Designing a minibinder against a DUF4286 protein

The target is a DUF4286 domain-containing protein from a Verrucomicrobiota bacterium.

Target sequence: MIIYSVTVTIEAAIEREWLDWMQRVHVPDVLRTGCFAGATIYRPVEPKSDEPTYVIQYRCSSLAEYQRYRDDFAPALQKQHSNRFSGRFCASRQILQET

Starting minibinder sequence: MNFEVLGMKYDKKLEIVSLRVKFEGKSFKVQFADNDNKFSFAAVDPLDENGKIDDFKGISEAEVKALIKEGIKFLEEYVKKQ

In silico complex, binder last:
């Protein structure tokens, strides 16, 4: 199993709005691509940033399915997020393999 | 440290500009949504030696913030020069 892990830091003022929108709109839209079997949103117990930080982990059956998402769907979904929260977040990703 | 733009591509369908950059000895692809020459951060990825996204490299929050700042600065200057 492959985990597509996205770490997002966001302005404190929009944390509640961002989390609500992620749960109701963005994460469902990512799942609707069919590339992932499910998703979970985590908050780090000991965050490395002064700003609110969340980790979204999408479960994927293979690296190839993740790469299909990355190449075919991710740009549009990243723009969806950027258009809504312009200049109020930063994000990075990591790919994990279950051992 | 140096921020150097090595390449630029524009996706007409999505209206996303992608910069290939070298920053502190590392290469990155930084993408910005373009709304009528108003640029906002969309994504950043480390690049391998062949200029492709390296799914296995990490990037720090400090690197992300610096790449966003320098990328927007570059794009704003680029648009001014036409």

Every structure and every effect on binding described here is computed, not measured in an experiment.

In step 1, binder A33 rests against target K79, and binder D45 forms a salt bridge with target R93. What happens when A33Q and D45E lengthen both side chains?

Prediction: The pair underperforms the starting design in silico by a wide margin and is dropped. No reliable bound arrangement emerges, so there are no new contacts to read, and neither mutation can be singled out.

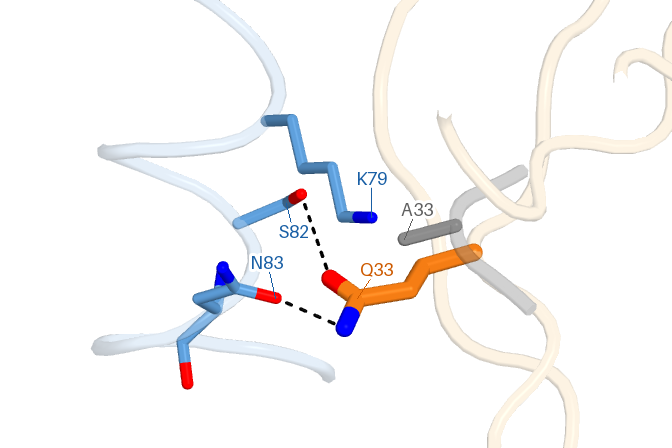
A33Q beside target K79, S82 and N83, with the old side chain gray, the new one orange and target residues blue. The close-ups each come from a single predicted structure, whose polar contacts are dashed; some don't hold up in repeat predictions, and the text doesn't count them.

Step 2 changes only A33, the residue on the binder's third strand that touches target K79. How does A33V fare?

Prediction: It outperforms the starting design in silico and becomes the best design so far. V33 still meets K79, while binder I16 lets go of that lysine and binder S40 shifts its hydrogen bond from target S82 to S86. Valine's compact, nonpolar branch may cover the lysine's hydrocarbon stem better than alanine does.

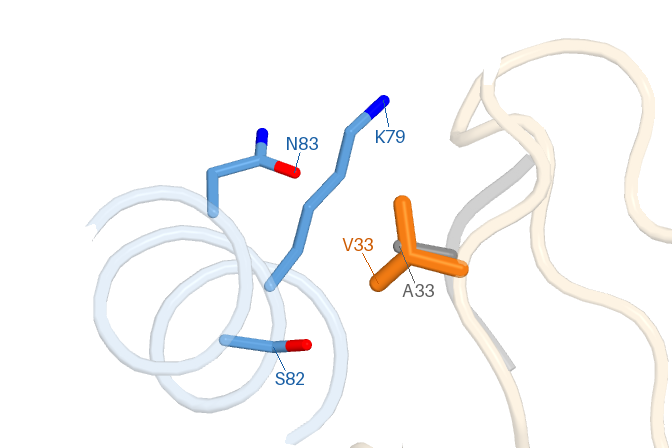
A33V with target K79, S82 and N83.

On the binder's second strand, I16 lies against target P75. What does an aromatic ring do here in step 3, I16F?

Prediction: In silico, it underperforms the best design so far, and isoleucine stays. F16 touches both P75 and K79, but binder L14, N35 and A43 lose contacts with target A76, N83 and Q78, respectively. The rigid ring may make room for itself by nudging the surrounding interface apart.

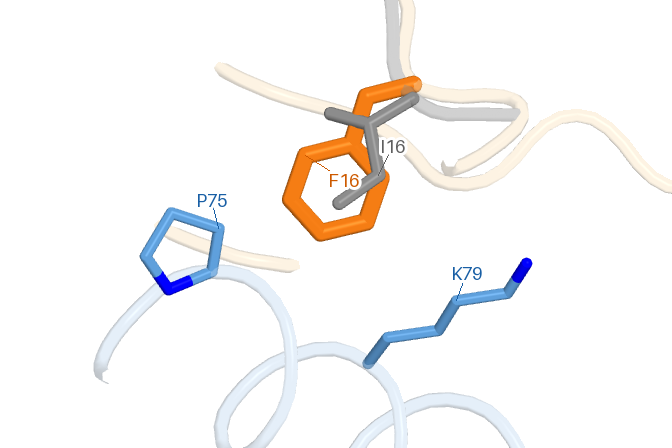
I16F with target P75 and K79.

Step 4 combines K12E, in a binder loop with no lasting target contact, and V33A, which trims the side chain lying on target K79. Where does that leave the design?

Prediction: The combination underperforms in silico and is set aside. E12 finds no steady partner, and A33 still touches K79. Binder E15 and I16 gain contacts with that lysine, and binder S40 switches back to target S82. Losing valine could explain the result, although the charge reversal may contribute.

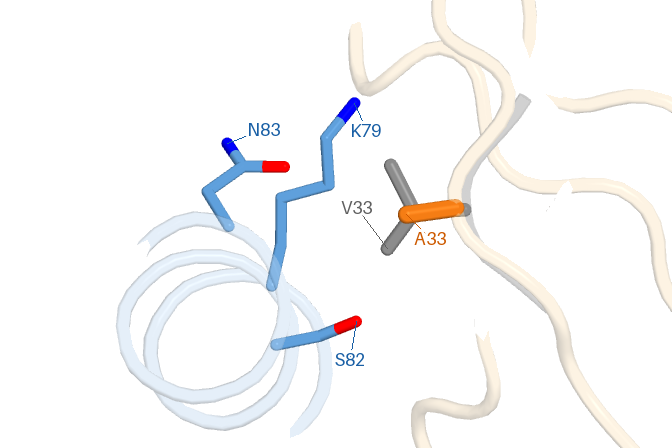
V33A with target K79, S82 and N83.

F41, on the binder's fourth strand, nestles against target F89, C90 and A91, and its backbone hydrogen-bonds to target S82. What follows from F41M in step 5?

Prediction: Methionine underperforms heavily in silico, so F41 remains. The complex cannot be modelled with confidence. Both residues are hydrophobic, which suggests that this patch depends on the shape of the phenyl ring as well as its greasiness.

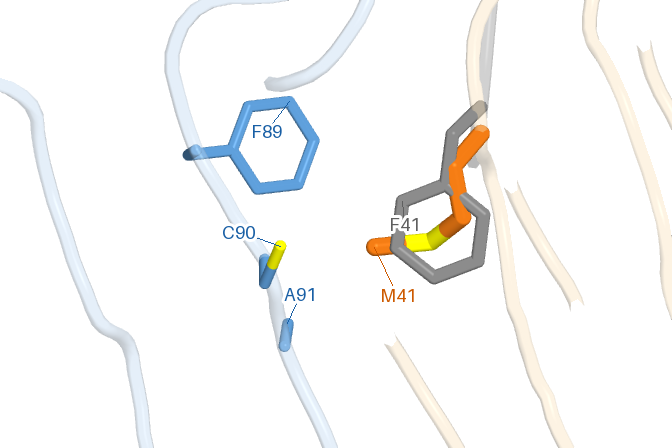
F41M with target F89, C90 and A91.

Further along that strand, binder V44 only grazes target A91 and R93. How does step 6, V44D, turn out with an acid near the arginine?

Prediction: It greatly underperforms the best design so far in silico, yields no dependable placement and is discarded. The sparse contacts of V44 do not explain this. Aspartate generally suits strands poorly and is costly to bury, so the binder's own fold may suffer.

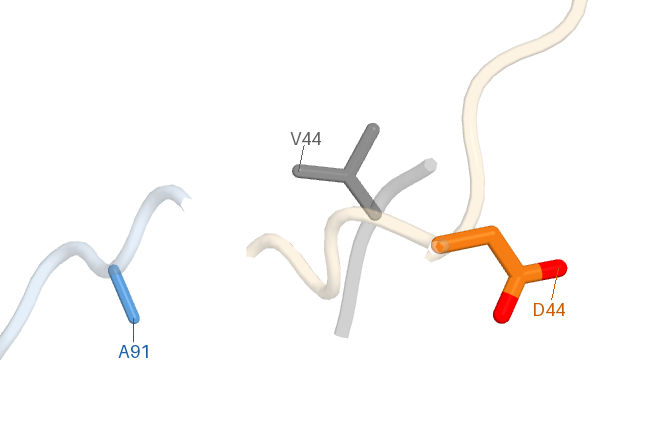
V44D with target A91.

Binder S60 sits in the loop just before the helix and has no consistent contact with the target. What is the effect of S60P in step 7?

Prediction: Proline outperforms serine in silico and is carried forward. P60 makes no steady contact either, but nearby binder D55 gains a backbone-to-backbone hydrogen bond with target I95. Binder F56 gains a backbone hydrogen bond to target Q94 and settles against I95, while binder I53 leaves target R70. Proline restricts the backbone and may hold the loop in a shape that fits this target strand.

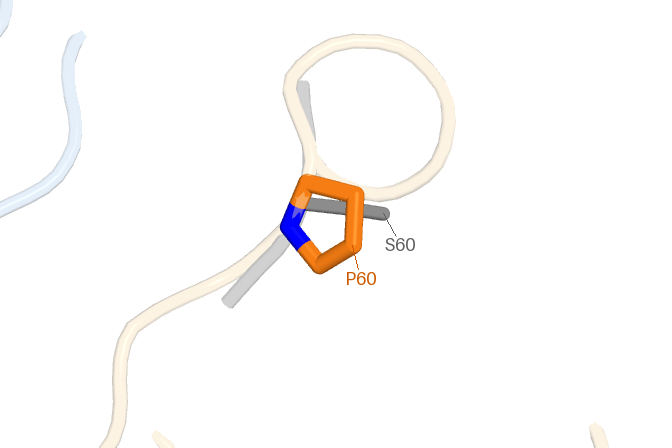
S60P, with no target residue close enough to be drawn.

Binder L14 touches target P75 and A76 from a loop and makes a backbone hydrogen bond to target K79, while binder I16 also leans on P75. What comes of L14M with I16R in step 8?

Prediction: The variant roughly ties in silico, and the best design so far is unchanged. M14 retains only the P75 contact. R16 touches P75 and hydrogen-bonds to its backbone and to target Q78, and binder E15 gains a salt bridge with K79. The gains and losses may simply cancel.

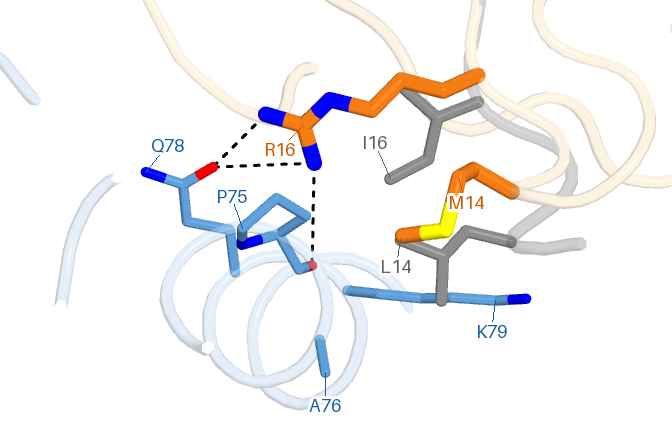
L14M and I16R with target P75, A76, Q78 and K79.

Step 9 puts polar groups at binder V33, which covers target K79, and binder A42, which just brushes target Q78 and S82. How do V33Q and A42T perform together?

Prediction: They underperform sharply in silico and are not kept. Q33 touches target K79 and N83 and hydrogen-bonds to S82 and N83, while T42 presses on S82. However, binder N35 and F41 lose their own hydrogen bonds to N83 and S82, and binder I16 leaves target P75. The new side chains seem to displace established contacts, though their separate roles are unknown.

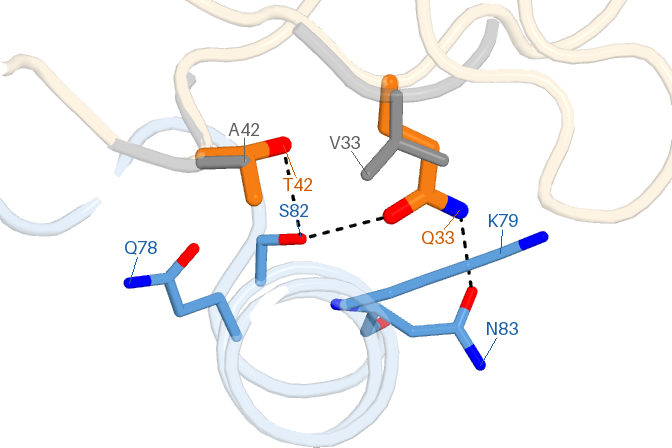
V33Q and A42T with target Q78, K79, S82 and N83.

Step 10 returns to binder L14, with its side chain on target P75 and A76 and its backbone bonded to target K79. What does L14K do?

Prediction: Lysine underperforms leucine in silico, so L14 stays. K14 holds on to P75 and the backbone bond but loses A76. Hydrogen bonds from binder D55 to target Y66 and from binder E61 to target T9 also disappear. A positive charge may be a poor match for this nonpolar spot next to K79.

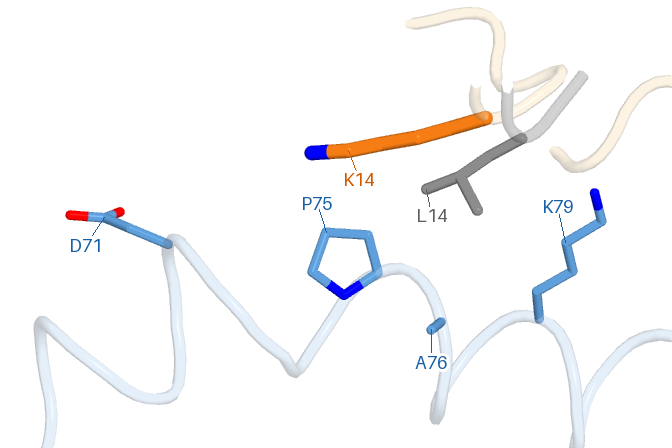
L14K with target D71, P75, A76 and K79.

Binder S40 touches and hydrogen-bonds to target S86. On the binder's helix, E61 does the same with target T9, but lies near the like charge of target E51. What happens with S40T and E61W in step 11?

Prediction: In silico, this variant underperforms by a large margin and is dropped. T40 touches S86 but bonds to target S82, and W61 spreads over target T7, T9, C90, A91 and S92. Binder I53 regains target R70, while binder D55 loses its bond to target Y66. These contacts do not readily explain so large a fall, a reminder that broader contact need not mean better predicted binding.

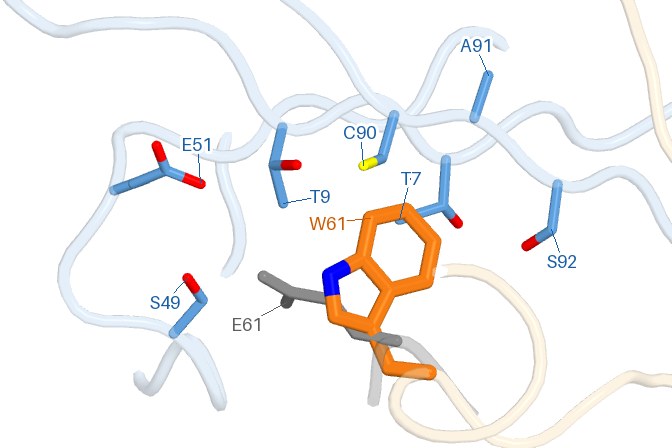
E61W with target T7, T9, S49, E51, C90, A91 and S92.

Step 12 makes V33A by itself, shortening the binder side chain on target K79 now that P60 is in place. How does it compare?

Prediction: Alanine underperforms in silico, and valine is retained. A33 still touches K79, binder E15 and I16 gain contacts there, and binder S40 trades its bond to target S86 for S82. Hydrogen bonds to target Y66 and T9 are lost. With no second mutation involved, this supports the idea from step 2 that valine seats the binder better.

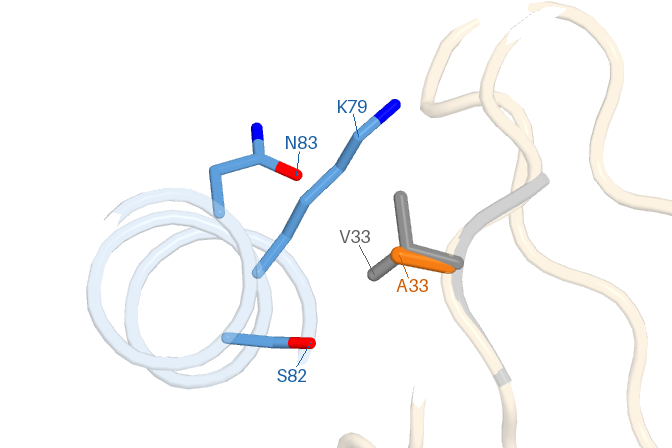
V33A with target K79, S82 and N83.

Binder F41 has its ring on target F89, C90 and A91 and its backbone bonded to target S82. What does the larger ring of F41W bring in step 13?

Prediction: Tryptophan severely underperforms in silico and is rejected, with no trustworthy model of the complex. Taken with the methionine result, this suggests a site closely matched to phenylalanine in size and shape.

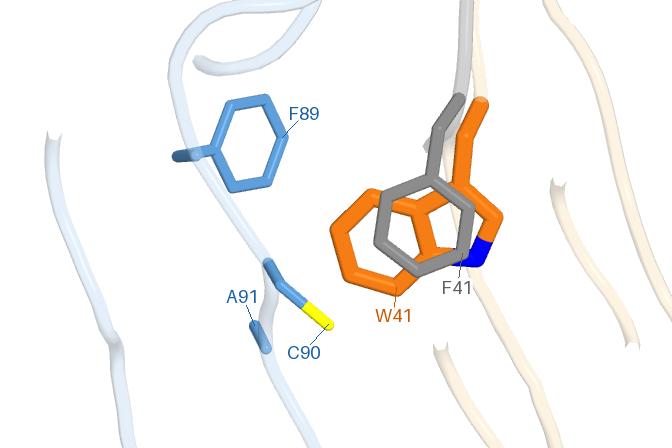
F41W with target F89, C90 and A91.

From the binder's helix, I68 reaches target C90. How does the design respond to I68E in step 14?

Prediction: It underperforms the best design so far by a long way in silico, so I68 stays. The binder has no well-defined position on the target. Glutamate probably pays a high price for shedding water beside the largely nonpolar cysteine.

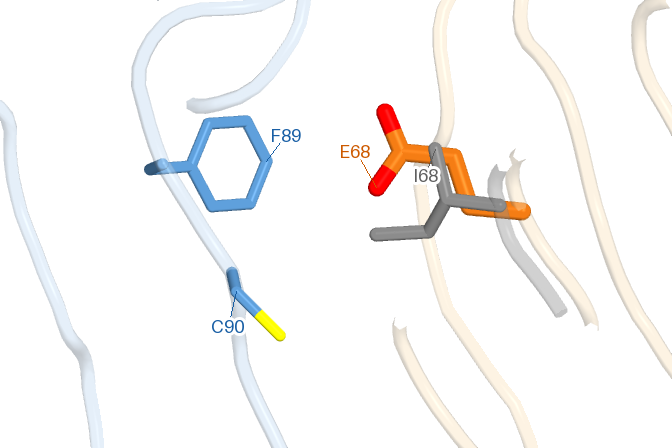
I68E with target F89 and C90.

D11, on the binder's first strand, has no stable target contact, and binder loop residue I59 only skims target S92. What do D11N and I59T do in step 15?

Prediction: Together they outperform the best design so far in silico, and both are kept. N11 still has no steady partner, while T59 makes a backbone hydrogen bond to S92. Binder I53 and E61 gain contacts with target R70 and C90, respectively, and binder D55 loses its bond to target Y66. The loop may sit better along the target strand, but neither mutation is tested alone.

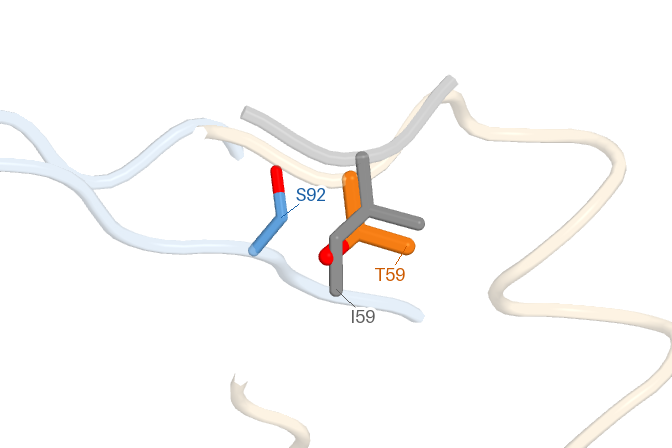
I59T with target S92.

Binder V64, a helical turn from I68, also bears on target C90. What is the result of a small polar side chain, V64S, in step 16?

Prediction: Serine strongly underperforms valine in silico and is not adopted. S64 makes only glancing contact with target A91 and S92. Binder D55 loses its backbone bond and packing with target I95, and binder F56 loses its bond to target Q94. Valine may anchor the helix and thereby keep the preceding loop in place.

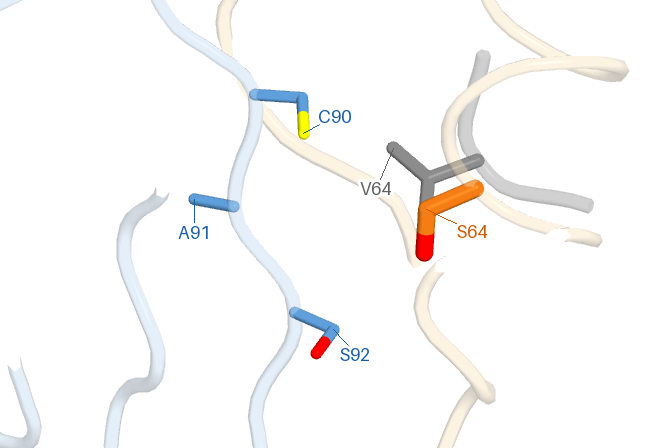
V64S with target C90, A91 and S92.

Step 17 replaces two binder valines, V33 on target K79 and V64 on target C90. How does V33E, an acid beside the lysine, fare with the longer nonpolar chain of V64M?

Prediction: The pair underperforms drastically in silico, and both valines remain. No convincing complex is predicted, so there is no evidence of a new salt bridge. Charge at position 33, crowding at position 64 or both could be responsible.

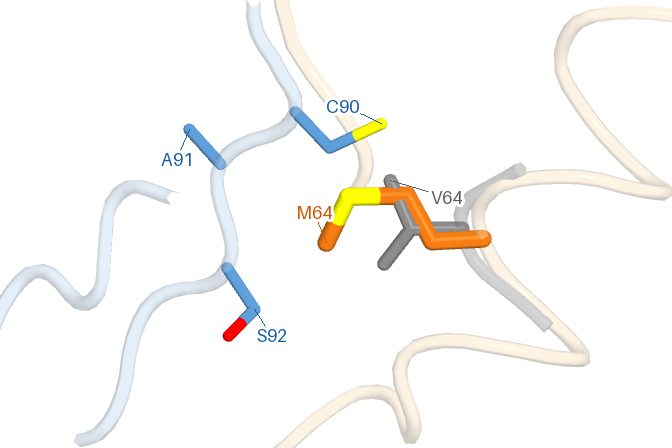
V64M with target C90, A91 and S92.

Binder D45 forms a salt bridge with target R93, while binder F56 lies on target L63 and I95 and makes a backbone hydrogen bond to target Q94. What happens with D45Y and F56Y in step 18?

Prediction: This variant outperforms the best design so far in silico and replaces it. Y45 gives up the salt bridge, lies against target R70 and R93, and hydrogen-bonds to target Q78. Y56 keeps Q94 and I95 but loses L63, and binder D55 regains its bond to target Y66. A tyrosine ring can rest along arginine side chains while its hydroxyl bonds elsewhere, which may explain the gain, though the credit belongs to the pair.

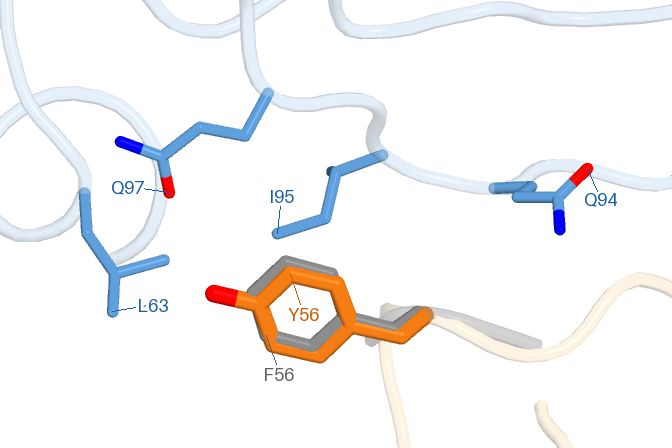
F56Y with target L63, Q94, I95 and Q97.

The best design overall carries D11N, A33V, D45Y, F56Y, I59T and S60P. It far outperforms the starting design in silico, and its interface is predicted with confidence.

Final sequence: MNFEVLGMKYNKKLEIVSLRVKFEGKSFKVQFVDNDNKFSFAAVYPLDENGKIDDYKGTPEAEVKALIKEGIKFLEEYVKKQ

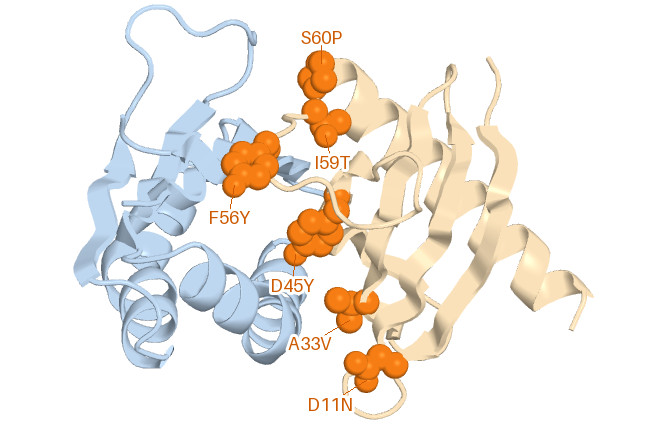
The whole final complex, with the target pale blue, the binder pale orange and the side chains that differ from the start as orange spheres.

Against this target, the predictions favor closely fitted hydrophobic side chains around target C90: phenylalanine at binder position 41, valine at 64 and isoleucine at 68. Along the target helix, they favor binder L14 and I16 on P75 and a compact valine at binder position 33 on K79. Binder N35 and S40 add hydrogen bonds to target N83 and S86.

They also favor a binder loop whose backbone bonds to target S92, Q94 and I95 through positions 59, 56 and 55, apparently helped by proline at 60. Tyrosine at binder position 45 fits among target R70, Q78 and R93, although it is only seen together with Y56, just as T59 is only seen with N11. Binder D55 and K65 supply salt bridges to target R70 and E51.

On the binder, the predictions argue against methionine or tryptophan at 41, acids at 44 or 68, and serine at 64, and less strongly against lysine at 14, phenylalanine at 16 and alanine at 33. Glutamine or glutamate at 33, tryptophan at 61 and methionine at 64 also deserve caution, though each appears only in a pair. Added contacts alone are a poor guide to predicted binding here, especially when they displace existing ones.